A loop-borne tryptophan stands out in the binding site of this target, a bacterial DUF1905 domain-containing protein. The structures below are computed, and each effect on binding comes from calculation rather than experiment.

Target sequence: MKPKTYTFKAKLWIYPGNTAWHFVTINKVLAKKINDDRMEPRGGWGSIPMTVSVGDTVWDTSIFWSKDGTFLLPIKNEVRKKEGIYADDTVHVTLATRHR

Starting 83-residue minibinder: DVPSPGEYSPDELAEELSRVVREMGVSPKDVLVLYGKRGDYAGYNLITEDGNVLFRAMAPKKAPRAEAERVKAALRRRLRELQ

Modelled complex:
Amino acid sequence: MKPKTYTFKAKLWIYPGNTAWHFVTINKVLAKKINDDRMEPRGGWGSIPMTVSVGDTVWDTSIFWSKDGTFLLPIKNEVRKKEGIYADDTVHVTLATRHR
Amino acid sequence: DVPSPGEYSPDELAEELSRVVREMGVSPKDVLVLYGKRGDYAGYNLITEDGNVLFRAMAPKKAPRAEAERVKAALRRRLRELQ
Repeated sequence: MKPKTYTFKAKLWIYPGNTAWHFVTINKVLAKKINDDRMEPRGGWGSIPMTVSVGDTVWDTSIFWSKDGTFLLPIKNEVRKKEGIYADDTVHVTLATRHR
Repeated sequence: DVPSPGEYSPDELAEELSRVVREMGVSPKDVLVLYGKRGDYAGYNLITEDGNVLFRAMAPKKAPRAEAERVKAALRRRLRELQ
């Protein structure tokens, strides 16, 4: 089976509280499409493994189901420093599902 | 102090799970509790910044105390296993 890819732009934001982790939000429309495109009959409703590309950086992570029908994608510090992106920046993201 | 209705919202249970993480000595910079809602249930994930899931559980969106305690106990058990 072939990986599915999704490209979008989203604002980078800081998770409130004690972690300073940074996320981009995958809006409800795209989240529904990603979820509907899944081949698995069960599971995956908490997280979906992804290979992510931002600028020149590619890494493996997951997207996480959120309380508003969206997914959240963590953008770890290593990627942010390499790509020179900060909170409130618009980030151009490519996601690819990971099979196997 | 505002009296509790005896049930936990997803925000409230997520905060309780975050408290368990701290009680077990796990640094709050290393993990985060997130939840998503589907129907009458919420799914809770304890995640790392690089996208791993260390713990996952479901509970009703209006979680009775017994369900909240069950999920908290399961999280404690999982965290002990991770050592």

That tryptophan is the target's Trp21. Mutations are always in the binder, and the residues they contact are the target's. Each mutant is built on and compared with the baseline, the best design so far.

## Mutant 1

Problem: In the binder's first strand, Leu34 rests against target Tyr15, Phe64 and Leu72, and Arg38 against Trp45 and Trp65. What does L34Y + R38V do?

Solution: It is predicted to be very harmful. Tyr34 hydrogen-bonds to the backbone of Trp65 and Ser66 but leaves Tyr15, Val38 finds no steady partner, and binder Leu32 loses Phe23. The new bonds apparently cannot repay the lost packing.

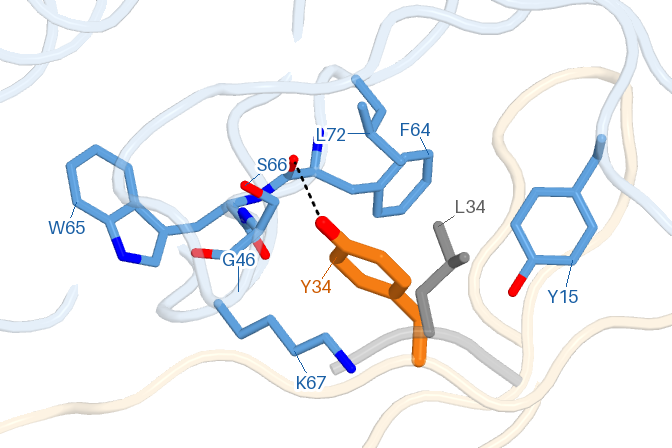
L34Y near target Tyr15, Phe64, Trp65 and Ser66, with the old side chain gray, the new one orange and target residues blue. Only one of the repeated predictions is pictured each time, with dashes for its possible hydrogen bonds; only those that persist from model to model count as bonds in the text.

## Mutant 2

Problem: Binder Val33, in the first strand, grazes Tyr15, and binder Asn45, in the second, grazes Gly46. How does V33F + N45A fare?

Solution: Predicted affinity is lower. Ala45 meets Phe64, but Phe33 makes no lasting contact. Backbone hydrogen bonds to Trp21 and Ser62 disappear elsewhere, which may explain the decline.

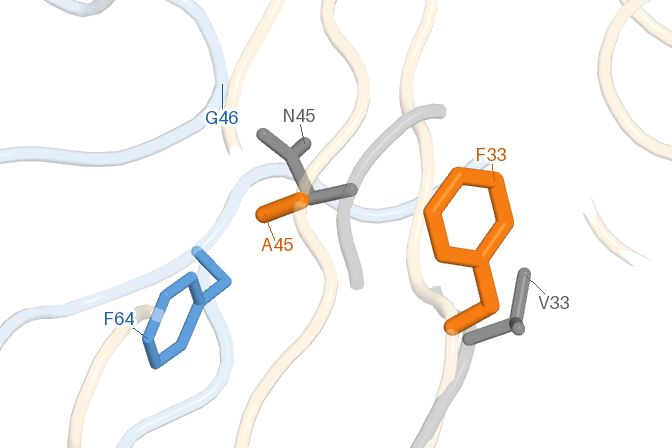
N45A and V33F with target Gly46 and Phe64.

## Mutant 3

Problem: Binder Lys29, in a loop, has a backbone hydrogen bond with Trp21. Tyr35, in the first strand, lies against Lys67 and bonds to it backbone to backbone. What follows from K29S + Y35W?

Solution: The pair is predicted to be harmless. Ser29 and Trp35 keep these contacts, plausibly because backbone bonds need no particular side chain.

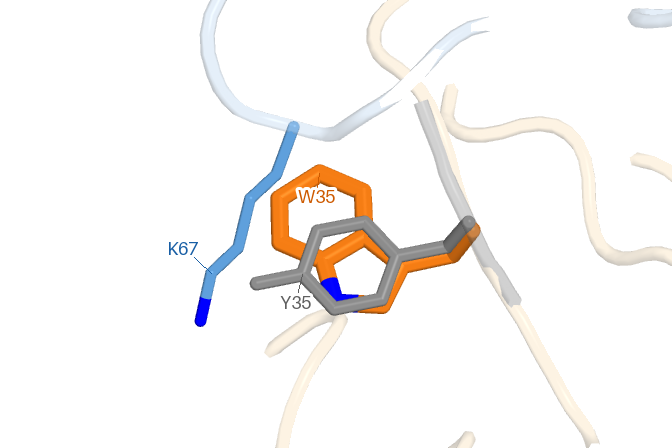
Y35W beside target Lys67.

## Mutant 4

Problem: In the binder's second strand, Asn45 only brushes Gly46, and Thr48 only brushes Trp21. What is the effect of N45Y + T48V?

Solution: Predicted affinity hardly changes. Tyr45 bonds to the Gly46 backbone and reaches Phe64, while Val48 stays peripheral. Binder Asp11 loses its salt bridge to Lys67 and Leu34 loses Leu72, perhaps cancelling the gain.

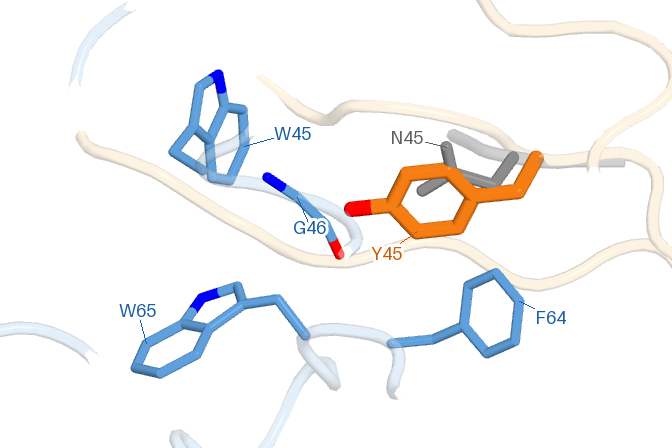
N45Y near target Trp45, Gly46, Phe64 and Trp65.

## Mutant 5

Problem: Binder Leu32, in the first strand, nestles among Tyr15, Trp21 and Phe23, while Val33 skims Tyr15. What happens with L32E + V33N?

Solution: This mutant is expected to be a much weaker binder. Glu32 hydrogen-bonds to Thr19 but gives up Phe23, and Asn33 remains marginal. The binder shifts, shedding its Lys67 salt bridge and Trp21 backbone bond. A charge probably sits poorly among these aromatic rings.

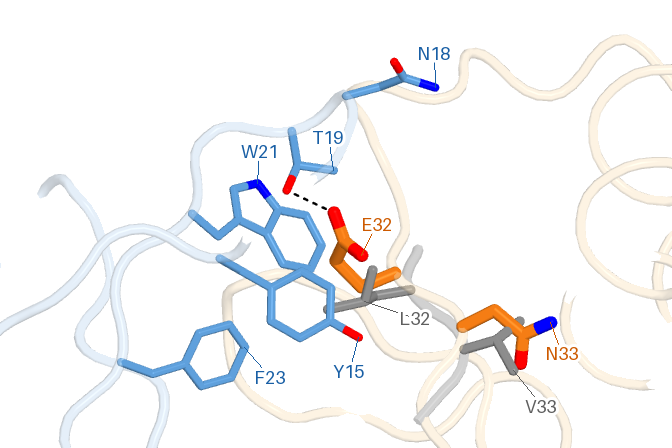
L32E and V33N near target Tyr15, Thr19, Trp21 and Phe23.

## Mutant 6

Problem: Binder Leu32 contacts Tyr15, Trp21 and Phe23, and Ile47, in the second strand, contacts Trp21 and Phe64. How does L32R + I47V compare?

Solution: The predicted effect is strongly negative. Val47 keeps both partners, while Arg32, like glutamate, trades Phe23 for a hydrogen bond to Thr19. This suggests that neither charge suits the spot, although the smaller Val47 may contribute.

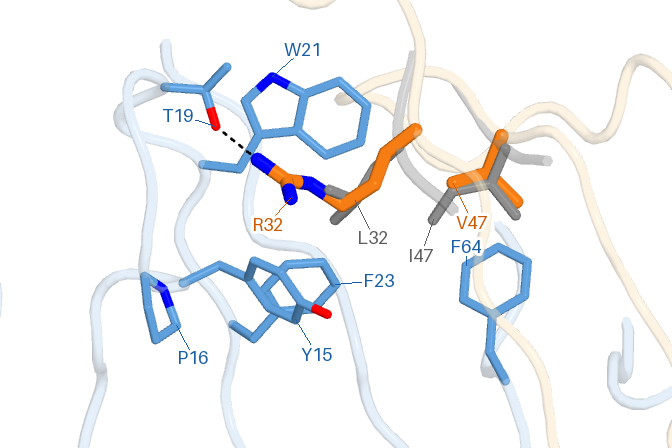
L32R and I47V near target Tyr15, Thr19, Trp21, Phe23 and Phe64.

## Mutant 7

Problem: Binder Lys29 has its backbone bond with Trp21, and Tyr35 both bonds to and leans on Lys67. What does K29F + Y35F do?

Solution: The predicted effect is neutral. Phe29 keeps its bond and adds contact with Asn18 and Thr19. Phe35 stays against Lys67 without the backbone bond. Neither that bond nor the tyrosine hydroxyl seems essential.

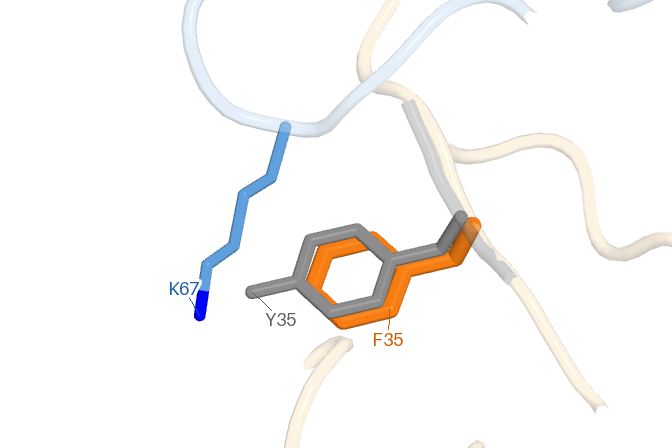
Y35F beside target Lys67.

## Mutant 8

Problem: Binder Pro28, in a loop, lightly touches Asn18 and Thr19, and Tyr35 engages Lys67. What comes of P28E + Y35P?

Solution: The mutant is predicted to bind better and becomes the baseline. Glu28 lies against Thr19 and takes over the Trp21 backbone bond from Lys29. Pro35 still contacts Lys67, without the backbone bond. Binder Leu32 gains Thr19 and Gly51 bonds to Thr61, though Glu49 loses its Arg80 salt bridge. Removing one proline may let the loop settle while adding another stiffens the strand, but their effects cannot be separated.

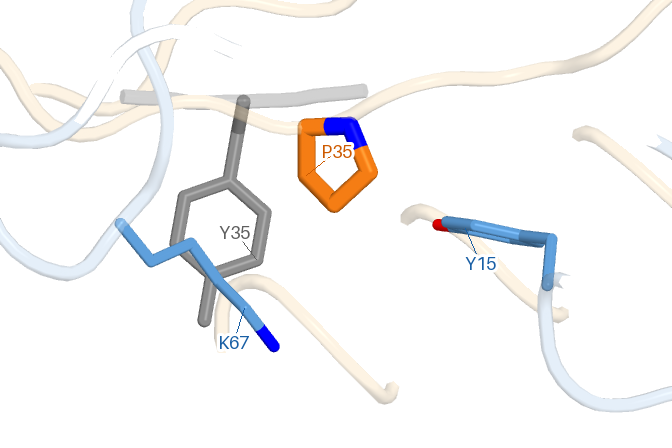
Y35P with target Tyr15 and Lys67.

## Mutant 9

Problem: Binder Lys29 now only grazes Trp21. Asp50, in another loop, has a backbone bond with Thr61 and a salt bridge to Lys76. How does K29E + D50I fare?

Solution: Predicted affinity is far lower, and no reliable bound arrangement emerges from which to read contacts. Isoleucine cannot form the salt bridge, a plausible cause, though Glu29 may share the blame.

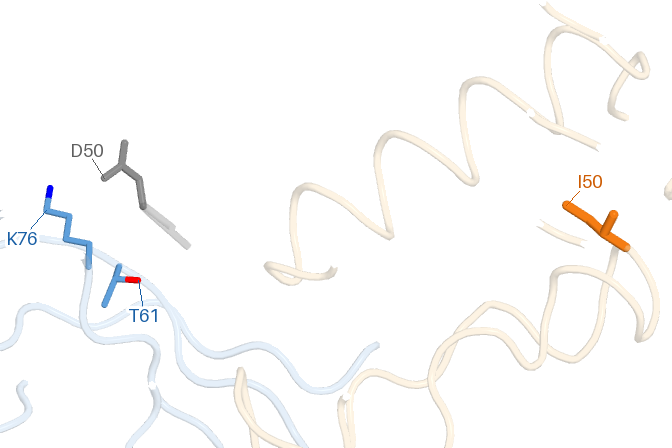
D50I laid onto the baseline's pose, beside target Thr61 and Lys76.

## Mutant 10

Problem: Binder Leu32 touches Tyr15, Thr19, Trp21 and Phe23, while Asp50 holds Thr61 and Lys76. What is the effect of L32I + D50H?

Solution: It is predicted to bind worse. Ile32 misses Phe23, and His50 keeps only faint contact with Asp60, Thr61 and Lys76. Leucine's shape, aspartate's charge or both may matter.

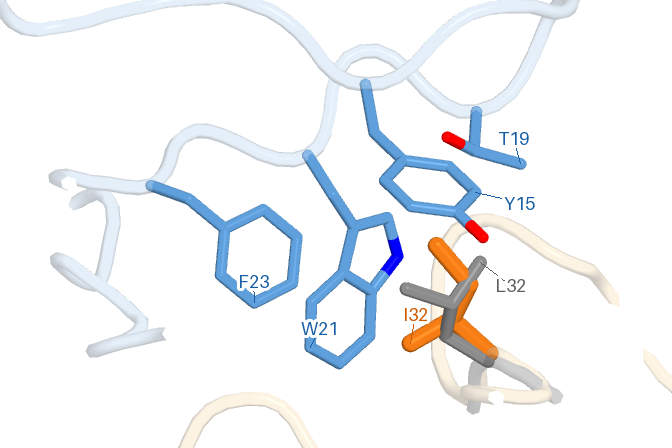
L32I among target Tyr15, Thr19, Trp21 and Phe23.

## Mutant 11

Problem: Binder Lys29 skims Trp21, and Gly36, in the first strand, skims Trp65, Ser66 and Lys67. What does K29L + G36S do?

Solution: An equally strong binder is expected. Leu29 stays at the fringe and Ser36 settles against Trp65. Binder Glu28 and Leu32 pick up Asn18, while Leu32 drops Thr19. Position 36 appears to have room for a side chain.

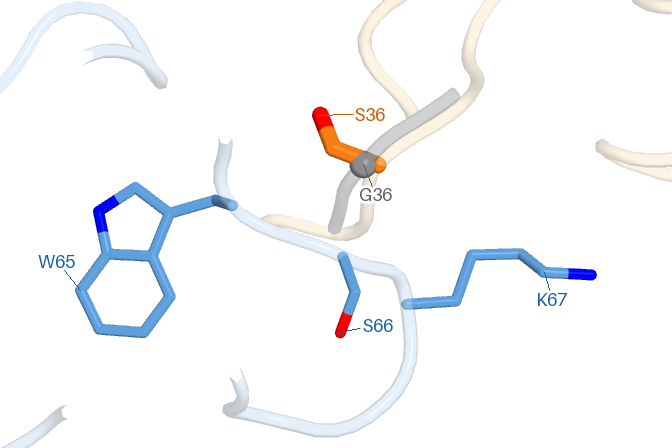
G36S near target Trp65, Ser66 and Lys67.

## Mutant 12

Problem: Binder Glu28 contacts Thr19 and has a backbone bond with Trp21. Lys37, in the first strand, lies along Lys67. What follows from E28R + K37R?

Solution: The change is predicted to be harmful. Arg28 keeps the bond but leaves Thr19, and Arg37 exchanges Lys67 for a backbone bond with Ser66. Lost packing at either position could be responsible.

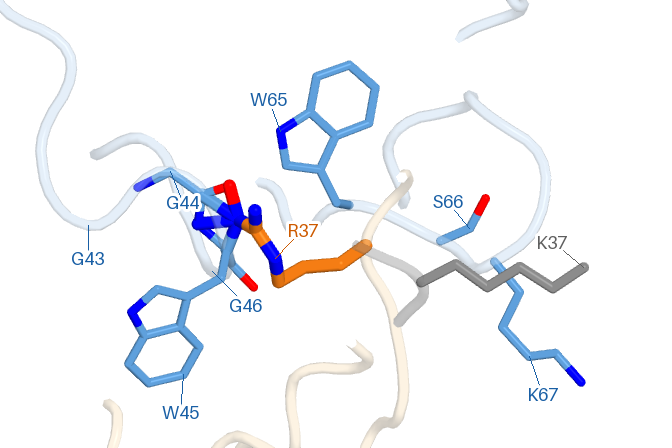
K37R near target Trp45, Trp65, Ser66 and Lys67.

## Mutant 13

Problem: Binder Val31, in the first strand, brushes Trp21, and Asp50 bonds to Thr61 and pairs with Lys76. How does V31I + D50A compare?

Solution: A weaker binder is expected. Ile31 remains marginal. Ala50 keeps the Thr61 bond and touches Lys76, but has no charge to pair with it. Other contacts come and go, including loss of binder Glu28's bond to Trp21. Every replacement of Asp50 has accompanied a predicted decline, pointing to the salt bridge, although none was made alone.

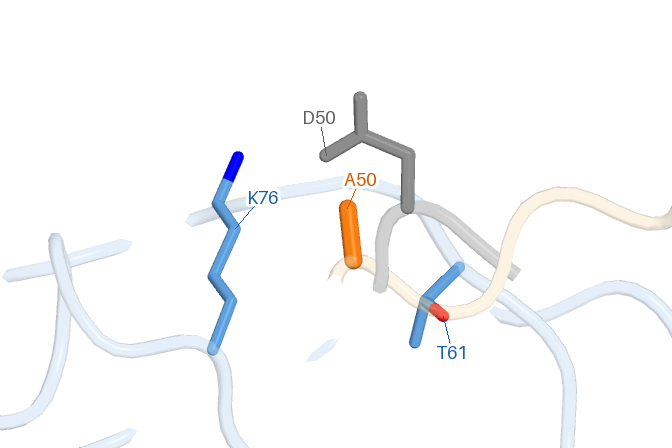
D50A beside target Thr61 and Lys76.

## Mutant 14

Problem: Binder Leu34 sits against Tyr15, Phe64 and Leu72, while Thr48 grazes Trp21. What happens with L34F + T48M?

Solution: It is predicted to bind much worse. Phe34 keeps leucine's partners and adds Ser66, and Met48 remains peripheral. Elsewhere, binder Glu49 regains Arg80, but Glu28 loses its Trp21 bond, Leu32 loses Thr19 and Pro35 loses Lys67. The bulkier ring may nudge the strand out of place.

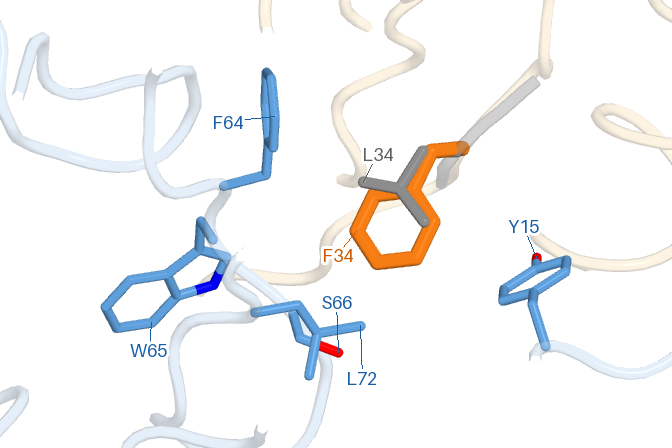
L34F among target Tyr15, Phe64, Trp65, Ser66 and Leu72.

## Mutant 15

Problem: Binder Leu34 again starts against Tyr15, Phe64 and Leu72, with Thr48 at the edge of Trp21. What does L34F + T48V do?

Solution: The predicted effect is severely negative, and the binder cannot be placed with confidence. Because T48V was tolerated in mutant 4, Phe34 is the likelier cause. The tyrosine and phenylalanine results together suggest that position 34 cannot accommodate a ring.

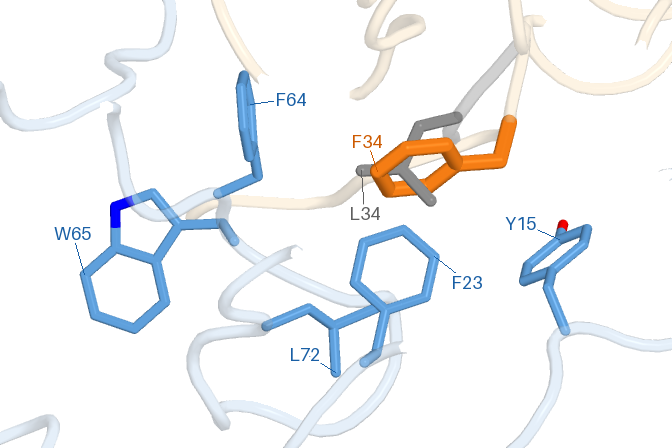
L34F with target Tyr15, Phe23, Phe64, Trp65 and Leu72.

## Mutant 16

Problem: Binder Gly36 makes slight contact with Trp65, Ser66 and Lys67, and Lys37 rests against Lys67. What comes of G36Y + K37P?

Solution: The pair is predicted to be helpful and is carried forward. Tyr36 lies against Trp45, Gly46 and Trp65 and hydrogen-bonds to the backbone of Gly44 and Trp45. Pro37 spans Trp65, Ser66 and Lys67. Binder Glu49 regains Arg80 and bonds to the Asn77 backbone, though Leu32, Pro35 and Gly51 each lose a partner. Tyrosine probably fills space that glycine left empty while proline steadies the strand, but neither is tested alone.

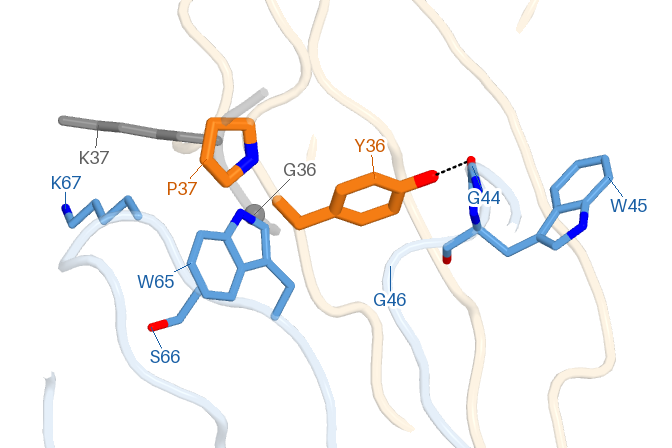
G36Y and K37P near target Gly44, Trp45, Gly46, Trp65, Ser66 and Lys67.

## What the target wants

The best design is mutant 16, which carries P28E + Y35P + G36Y + K37P. It has a confidently modelled interface and is predicted to bind far better than the starting design.

Final sequence: DVPSPGEYSPDELAEELSRVVREMGVSEKDVLVLPYPRGDYAGYNLITEDGNVLFRAMAPKKAPRAEAERVKAALRRRLRELQ

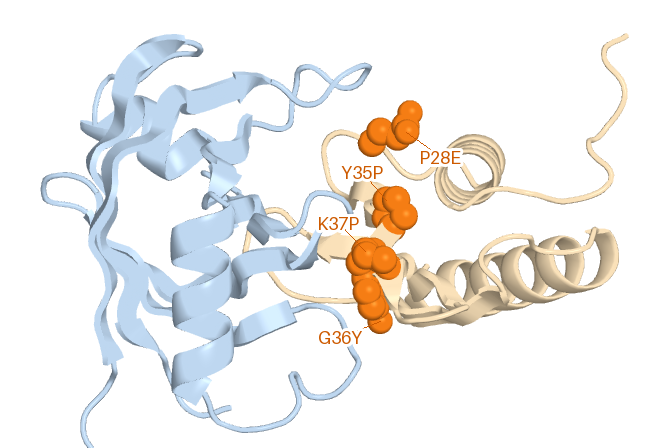
The final complex, with the target pale blue, the binder pale orange and side chains that differ from the start as orange spheres.

The predictions favor leucine at binder positions 32 and 34, against the aromatic surface of target Tyr15, Trp21, Phe23 and Phe64, with Ile47 alongside. Next to these, they favor Tyr36, which offers a ring to the target's Trp45 and Trp65 and a hydrogen bond to nearby backbone, flanked by prolines at 35 and 37.

Around this core, the favored design keeps acidic side chains facing the target's basic ones: binder Asp50 with Lys76, Glu49 with Arg80 and Asp11 with Lys67. Of these acids, only Asp50 was varied. Binder Glu28 holds Asn18 and Trp21 through backbone bonds, while position 29 tolerates serine, phenylalanine or leucine.

Since all mutations came in pairs, individual preferences are inferences. The predictions argue against a charge or isoleucine at binder position 32, an aromatic ring at 34, and loss of the negative charge at 50.